Researcher: The target is a YdhG-like domain-containing protein from an unclassified Microcella.

Target sequence: MPPAIEQFLGSVPQPEAARALRTLCALILAAEPRLGAAIKWNAPSFTLDGRDVVTTGVNRDGSIRLVLHRGAARAAPGTQRPTMDDPDALLEWRGVDRAIATFADDGAVRGNADAVRALVRQWVSTAEPTTA

Starting minibinder: SRKVEEILRYIEKNGYRPQKDPRKQAESILEALLEASEEESPEEAAEFAADHFGIAGDPEAKRLLIRILRQ

This is the structural model for those sequences.
């Protein structure tokens, strides 16, 4: 676990939320080991070759969010939502370039571990440059 | 800044305390909002920030963030 993420986890006052967020961050890194990790948007955030692709956070009620995104820049005109295999309907889409999954606690993160890894892997794949 | 103080006041009023340091949270929300506003309308920038900080379901948050951009 990257040191900046460990330090951030210590700043979360709810031990249950910190535990769930730790589990989520571990799953993200396991899904795509190439991801860079840092604290951005005051939360554990992940980049592919410097491009923003995943962030996380703790919601007001103590639940954990997983945010699939492309950073602050608007999607190019004509961009379509990528096709993602999400059989458990974990994602709530915000337009074509942002999707959010919410987990109530550490048990929910662990119970969805395979789905989380699959969603992150798929999302990161859509962020890679295509070969002409 | 005055804008950070307004966001901090919202955080404190609404019990939104995901971290020990709510001022850092307020500063980060403002930074995200300003960054997004360079590329998007005030409404879209507010949605970006609200999604990234888990406050998208609160209409008061969205109205506050739009108001801050228009100051």
């Amino acid at each position: 676990m990257p040191p900046a993420i460990e330090q951030f986890l210590g700043s979360v006052p709810q031990p249950e939320a910190a535990r769930a967020l730790r589990t989520l961050c571990a799953l993200i890194l396991a899904a795509e080991p190439r991801l860079g990790a840092a604290i951005k948007w005051n939360a554990p955030s992940f980049t592919l070759d410097g491009r923003d692709v995943v962030t996380t956070g703790v919601n007001r009620d103590g639940s954990i969010r997983l945010v699939l995104h492309r950073g602050a820049a608007r999607a190019a005109p004509g961009t379509q939502r990528p096709t993602m295999d999400d059989p458990d309907a974990l994602l709530e889409w915000r337009g074509v370039d942002r999707a959010i999954a919410t987990f109530a606690d550490d048990g929910a993160v662990r119970g969805n571990a395979d789905a989380v890894r699959a969603l992150v892997r798929q999302w990161v794949s859509t962020a890679e440059p295509t070969t002409a | 800044s005055r804008k950070v103080e307004e966001i901090l006041r919202y955080i404190e009023k609404n019990g939104y305390r995901p971290q020990k340091d709510p001022r850092k949270q307020a500063e980060s929300i403002l930074e995200a909002l300003l960054e997004a506003s360079e590329e998007e309308s005030p409404e879209e920038a507010a949605e970006f920030a609200a999604d990234h900080f888990g406050i998208a379901g609160d209409p008061e948050a969205k109205r506050l963030l739009i108001r801050i951009l228009r100051q």

Modeller: All the structures and shifts in binding here come from computation, not measurement.

Researcher: Can I change the binder's lysine 20 to alanine and glutamate 47 to asparagine without losing binding?

Modeller: Yes, binding is predicted to improve, so this becomes the parent. Loop residue Ala20 keeps the backbone hydrogen bond to target Ser11 but gives up contact with Pro13. Position 47 only grazes target Arg98 either way. Elsewhere, binder Lys24 meets target Asn42, while binder Glu44 loses its salt bridge to target Arg74. Neither change can be credited alone.

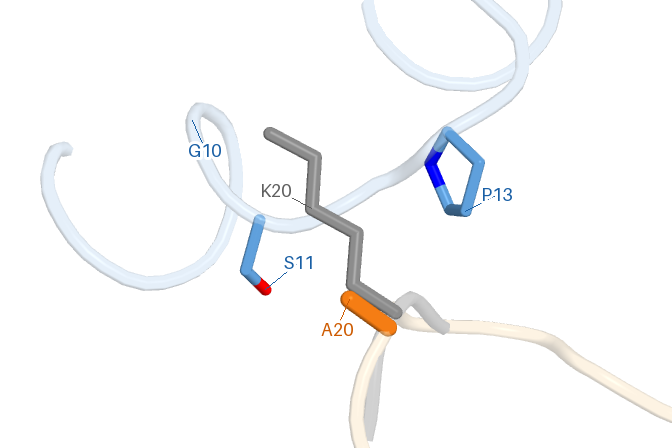
Lysine 20 to alanine beside target Ser11 and Pro13, with the old side chain gray, the new one orange and target residues blue. The close-ups each come from a single predicted structure, whose polar contacts are dashed; the text goes by what most predictions agree on, which may be fewer bonds.

Researcher: Is glutamine 25 to serine, with phenylalanine 48 to serine, likely to gain or lose affinity?

Modeller: Likely to lose a great deal, and the binder cannot be placed reliably. In the parent, Gln25 in helix 2 hydrogen-bonds to target Asn42, and Phe48 in helix 3 lies against target Trp41, Gly71, Ala72 and Arg98. Serine is probably too small for either role.

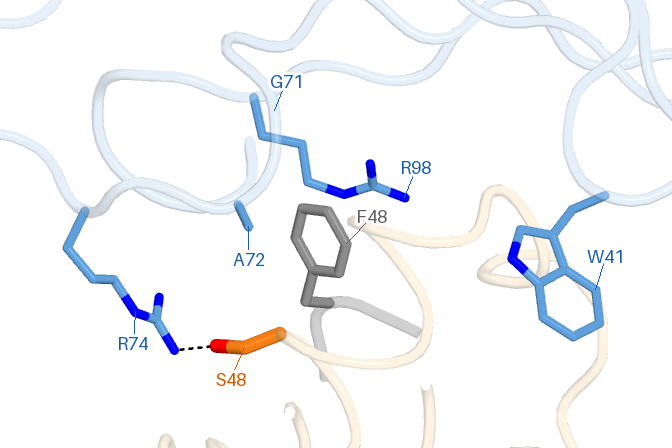
Phenylalanine 48 to serine, with target Trp41, Gly71, Ala72 and Arg98.

Researcher: Does glutamate 31 to methionine, with alanine 32 to glycine, improve recognition of the target?

Modeller: No, predicted recognition worsens sharply. Position 31 has no consistent target contact either way. Ala32 rests against target Trp41, which glycine hardly reaches, and the binder's Lys24 and Gln25 lose hold of target Asn42. Glycine may also loosen helix 2.

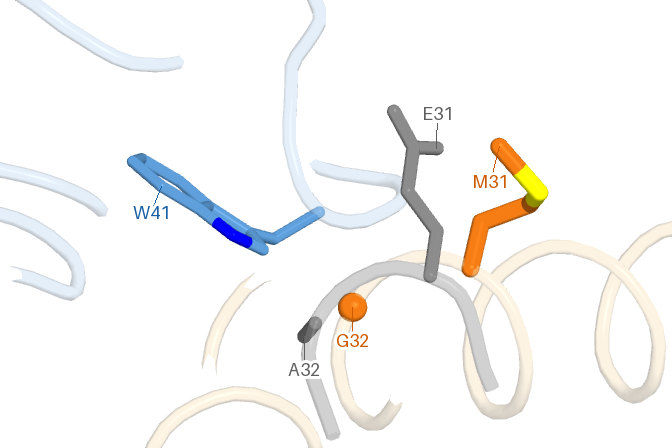
Alanine 32 to glycine and glutamate 31 to methionine, with target Trp41.

Researcher: Would alanine 32 to glutamate outperform the parent?

Modeller: No, it is predicted to underperform badly, with no dependable bound arrangement. A longer, charged side chain probably fits poorly where alanine's methyl group meets target Trp41.

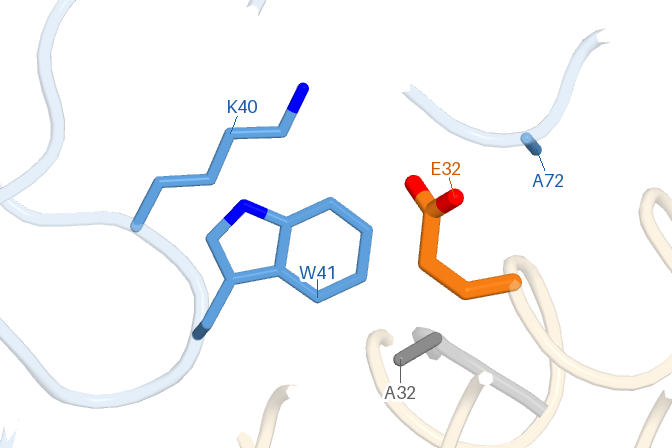
Alanine 32 to glutamate, near target Lys40, Trp41 and Ala72.

Researcher: Can I order alanine 20 to lysine plus glutamate 35 to histidine and keep binding?

Modeller: No, predicted binding drops. The restored Lys20 touches target Ser11 without the backbone hydrogen bond, and binder Lys24 leaves target Asn42. His35 contacts target Ala72 as glutamate does. Either change could be responsible.

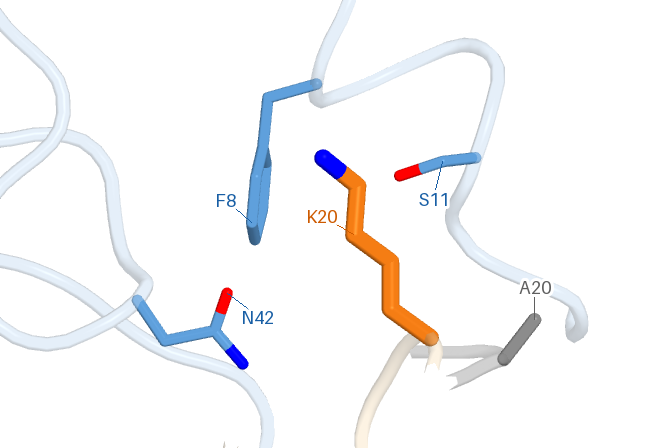
Alanine 20 to lysine, with target Phe8, Ser11 and Asn42.

Researcher: Assess whether glutamate 40 to leucine gains or loses affinity.

Modeller: It is likely to gain, and becomes the parent. Both side chains lie against target Arg74 from a binder loop, but leucine may better suit the arginine's hydrocarbon stem. Arg74 also regains its salt bridge with binder Glu44, and its backbone gains a hydrogen bond from binder Glu39.

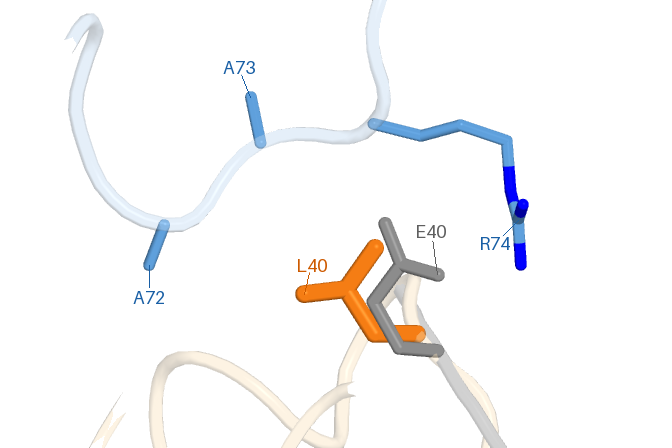
Glutamate 40 to leucine, beside target Ala72, Ala73 and Arg74.

Researcher: Does glycine 15 to alanine, with phenylalanine 48 to methionine, confer better recognition?

Modeller: No, computed recognition is far poorer, and the binder's position becomes uncertain. The parent's loop residue Gly15 only brushes target Arg60, but may allow a turn that alanine resists. Methionine, though hydrophobic, lacks the flat ring that Phe48 sets against target Trp41.

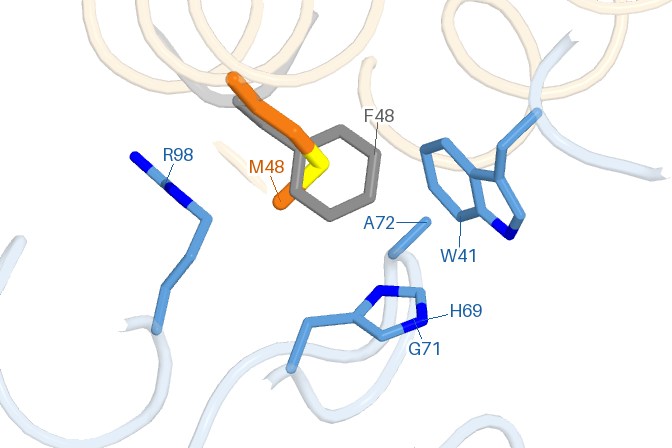
Phenylalanine 48 to methionine, with target Trp41, Gly71, Ala72 and Arg98.

Researcher: Is it fair to say glutamine 19 to valine beats the parent?

Modeller: No, predicted performance is on par, so the parent stays. Both residues touch target Phe8, suggesting that this loop position can do without its amide.

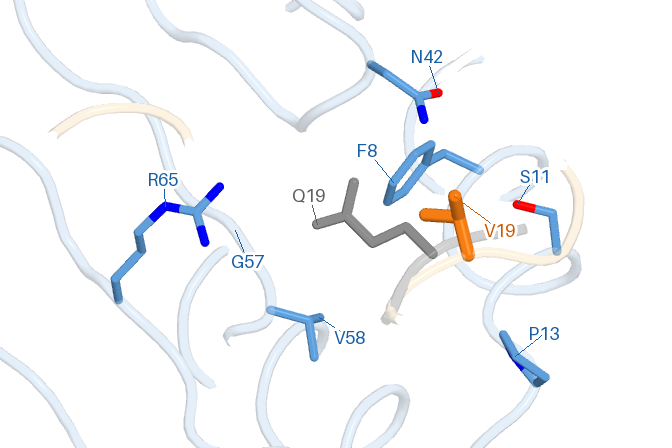
Glutamine 19 to valine, near target Phe8, Ser11 and Val58.

Researcher: Can I order asparagine 14 to aspartate and histidine 52 to methionine without weakening binding?

Modeller: Yes, binding is expected to improve, and both carry forward. Loop residue Asp14 forms a salt bridge with target Arg60, replacing a backbone hydrogen bond. In helix 3, Met52 keeps histidine's contacts with target Trp41 and His69 and its backbone hydrogen bond to Arg65, while adding Thr55 and Val67. Charge pairing and fuller hydrophobic packing could each help, even though binder Ser28 and Ala32 ease away from target Trp41.

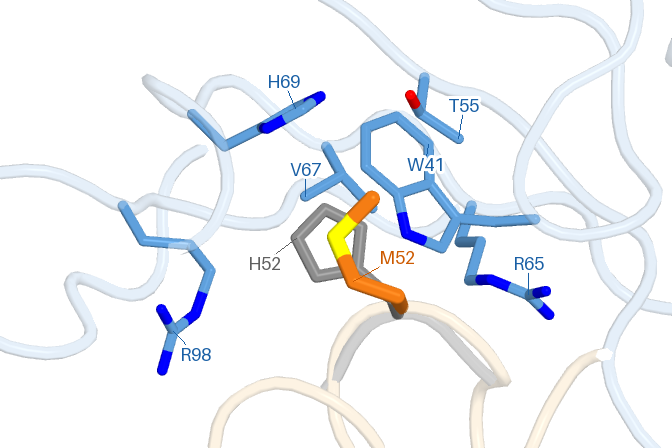
Histidine 52 to methionine, among target Trp41, Thr55, Val67 and His69.

Researcher: Is phenylalanine 48 to aspartate likely to gain or lose affinity?

Modeller: Likely to lose heavily. Aspartate forms a salt bridge with target Arg98 but abandons Trp41, Gly71 and Ala72, and binder Glu44 loses its bridge to target Arg74. A new charge pair apparently cannot replace the ring's packing.

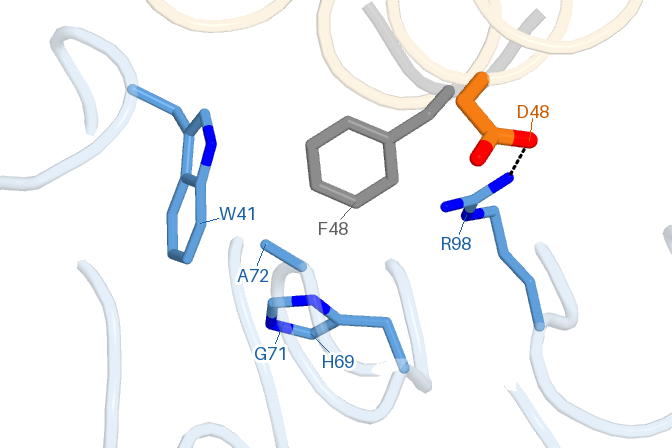
Phenylalanine 48 to aspartate, with target Trp41, Ala72 and Arg98.

Researcher: Does asparagine 47 to lysine improve recognition?

Modeller: No, predicted recognition is essentially unaffected, and the parent stays. Asparagine skims target Arg98, and lysine skims Arg94 as well. This position is probably too peripheral for the added positive charge to matter.

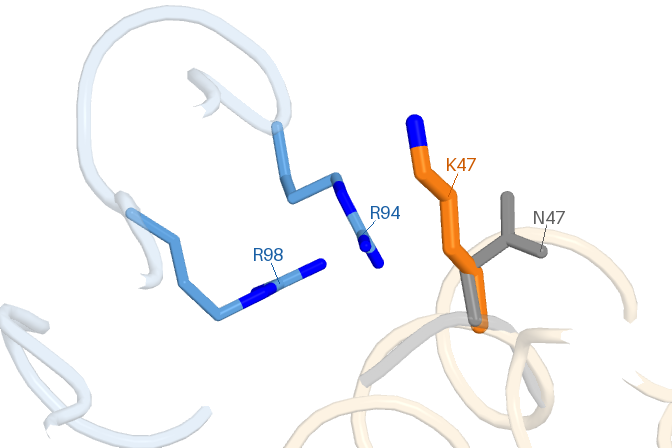
Asparagine 47 to lysine, near target Arg94 and Arg98.

Researcher: Does methionine 52 to tyrosine, with phenylalanine 53 to threonine, outperform the parent?

Modeller: No, its predicted binding falls far short. Tyr52 gains a hydrogen bond to target His69 and contact with Arg98, but loses Val67. Next to it in helix 3, Thr53 scarcely reaches target Trp41, which phenylalanine leans against. That lost packing may be the cost, though the changes are not separated.

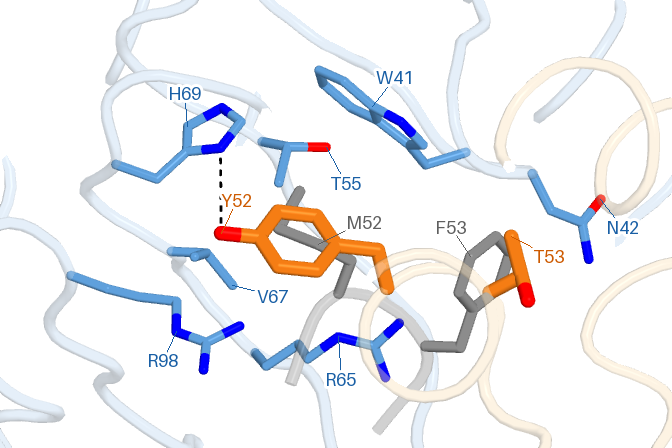
Methionine 52 to tyrosine and phenylalanine 53 to threonine, with target Trp41, Val67 and His69.

Researcher: Can I order alanine 36 to glycine and methionine 52 to leucine without worrying about binding?

Modeller: Yes, predicted binding holds steady, though the parent stays. Position 36 in helix 2 only grazes target Ala72 either way. Leu52 misses target Val67 but keeps Trp41, Thr55, His69 and the backbone bond to Arg65, so another aliphatic side chain seems to serve.

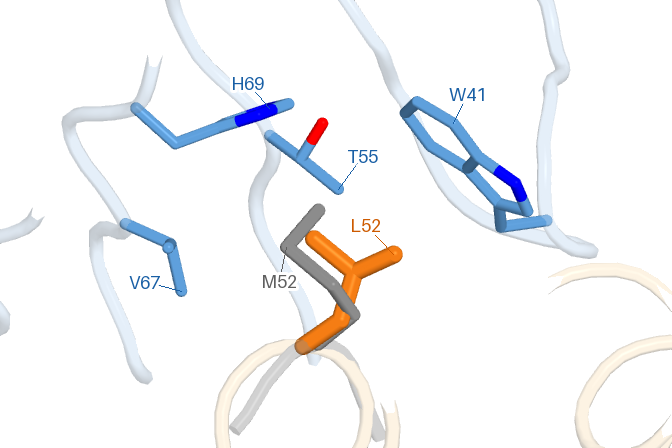
Methionine 52 to leucine, among target Trp41, Thr55, Val67 and His69.

Researcher: Assess glutamine 19 to phenylalanine together with leucine 40 to isoleucine.

Modeller: Affinity probably holds, so neither is kept. Phe19 trades contact with target Phe8 for glancing ones with Ser11, Pro13 and Val58. Ile40 covers target Ala72 and Arg74 as leucine does, although binder Glu39 loses its hydrogen bond to that arginine.

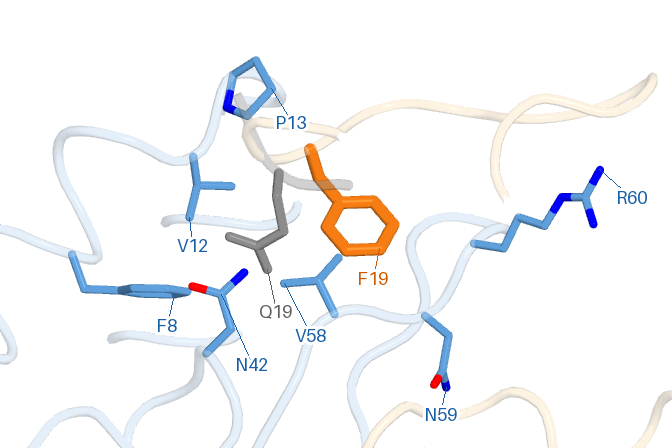
Glutamine 19 to phenylalanine, near target Phe8, Pro13 and Val58.

Researcher: Does glutamate 39 to leucine, with aspartate 51 to tyrosine, confer better recognition?

Modeller: No, modelled recognition is much worse. Leu39, ending helix 2, keeps the backbone hydrogen bond with target Arg74 and adds contact with Ala72. Tyr51 in helix 3 still touches target Arg94, Arg98 and Ile100, but cannot make aspartate's salt bridges to those arginines. That loss is the likelier cause.

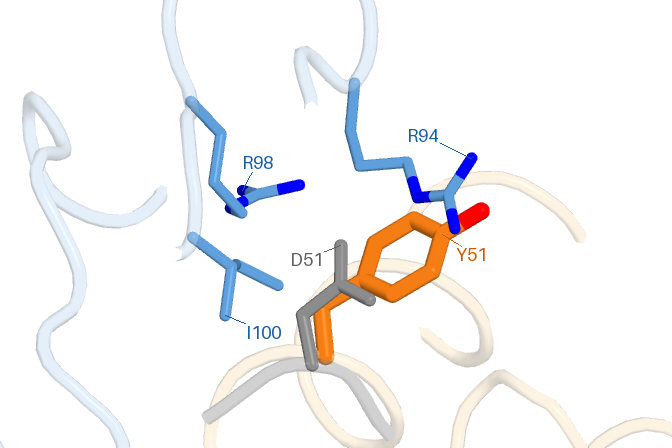
Aspartate 51 to tyrosine, with target Arg94, Arg98 and Ile100.

Researcher: Would proline 18 to tyrosine, with leucine 40 to phenylalanine, beat the parent?

Modeller: No, they are predicted to be on par, and the parent stays. Loop residue Tyr18 extends beyond proline's partner, target Val58, to Gln14, Ala17 and the stretch from Arg60 to Gly62. Phe40 adds target Ala73. Binder Tyr16 stops resting on target Arg60, but the contacts don't clearly explain why the wider footprint brings no gain.

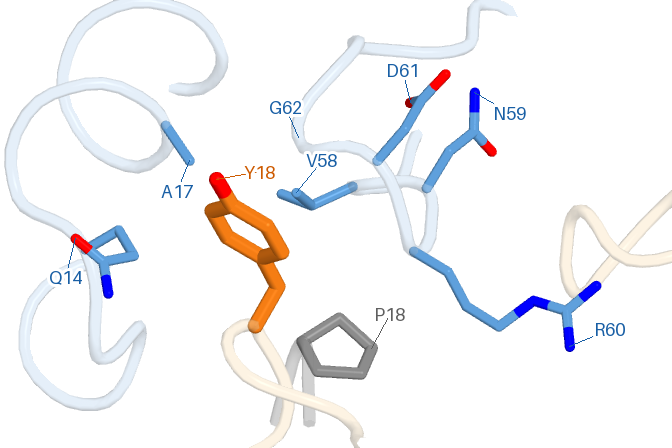
Proline 18 to tyrosine, with target Gln14, Ala17, Val58 and Arg60.

Researcher: Can I order arginine 17 to leucine and serine 41 to alanine without losing binding?

Modeller: Yes, binding is expected to hold, with no gain to carry forward. Both loop positions sit at the fringe before and after, 17 beside target Pro13 and 41 beside target Arg74.

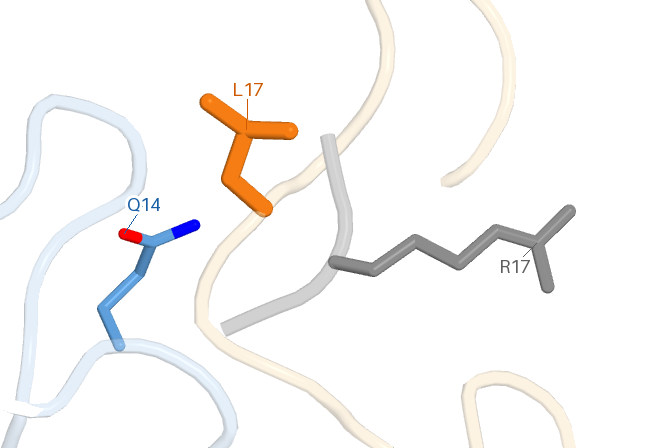
Arginine 17 to leucine, near target Gln14.

Researcher: Is aspartate 14 to glutamate, with arginine 17 to glutamine, likely to gain or lose affinity?

Modeller: Likely neither, so the parent stays. Glu14 preserves the salt bridge with target Arg60, and Gln17, like arginine, only brushes target Pro13. Either acid appears to suit position 14.

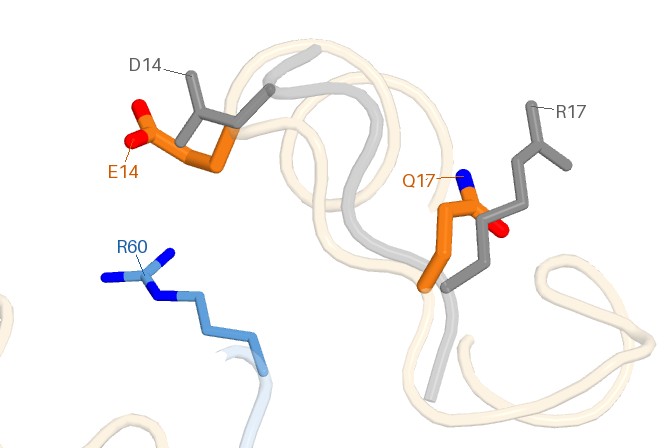
Aspartate 14 to glutamate and arginine 17 to glutamine, with target Arg60.

Researcher: Which design is best overall?

Modeller: The last parent, with Asp14, Ala20, Leu40, Asn47 and Met52. It is predicted to bind far better than the start, and its interface is modelled with confidence.

Final sequence: SRKVEEILRYIEKDGYRPQADPRKQAESILEALLEASEELSPEEAANFAADMFGIAGDPEAKRLLIRILRQ

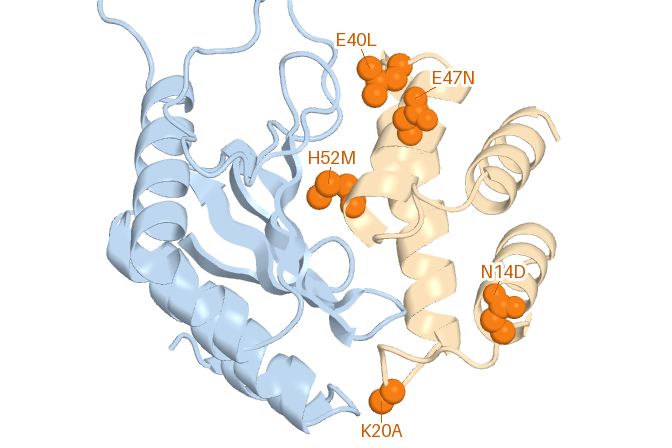
The final complex, with the target pale blue, the binder pale orange and side chains that differ from the start as orange spheres.

Researcher: What does this target want from a binder?

Modeller: The predictions favor hydrophobic packing around target Trp41: phenylalanine at binder positions 48 and 53, and methionine or leucine at 52. They favor acids facing the target's arginines, with binder Asp51 at Arg94 and Arg98, Glu44 at Arg74, and aspartate or glutamate 14 at Arg60. A hydrophobic residue at binder position 40 suits target Ala72 and Arg74, and binder Gln25 supplies a hydrogen bond to target Asn42. Binder positions 17, 19 and 47 look tolerant.

The clearest things to avoid are acids at binder positions 32 and 48, where alanine and phenylalanine are favored. Removing the charge at 51 or the ring at 53 also looks risky, though each comes paired with another change.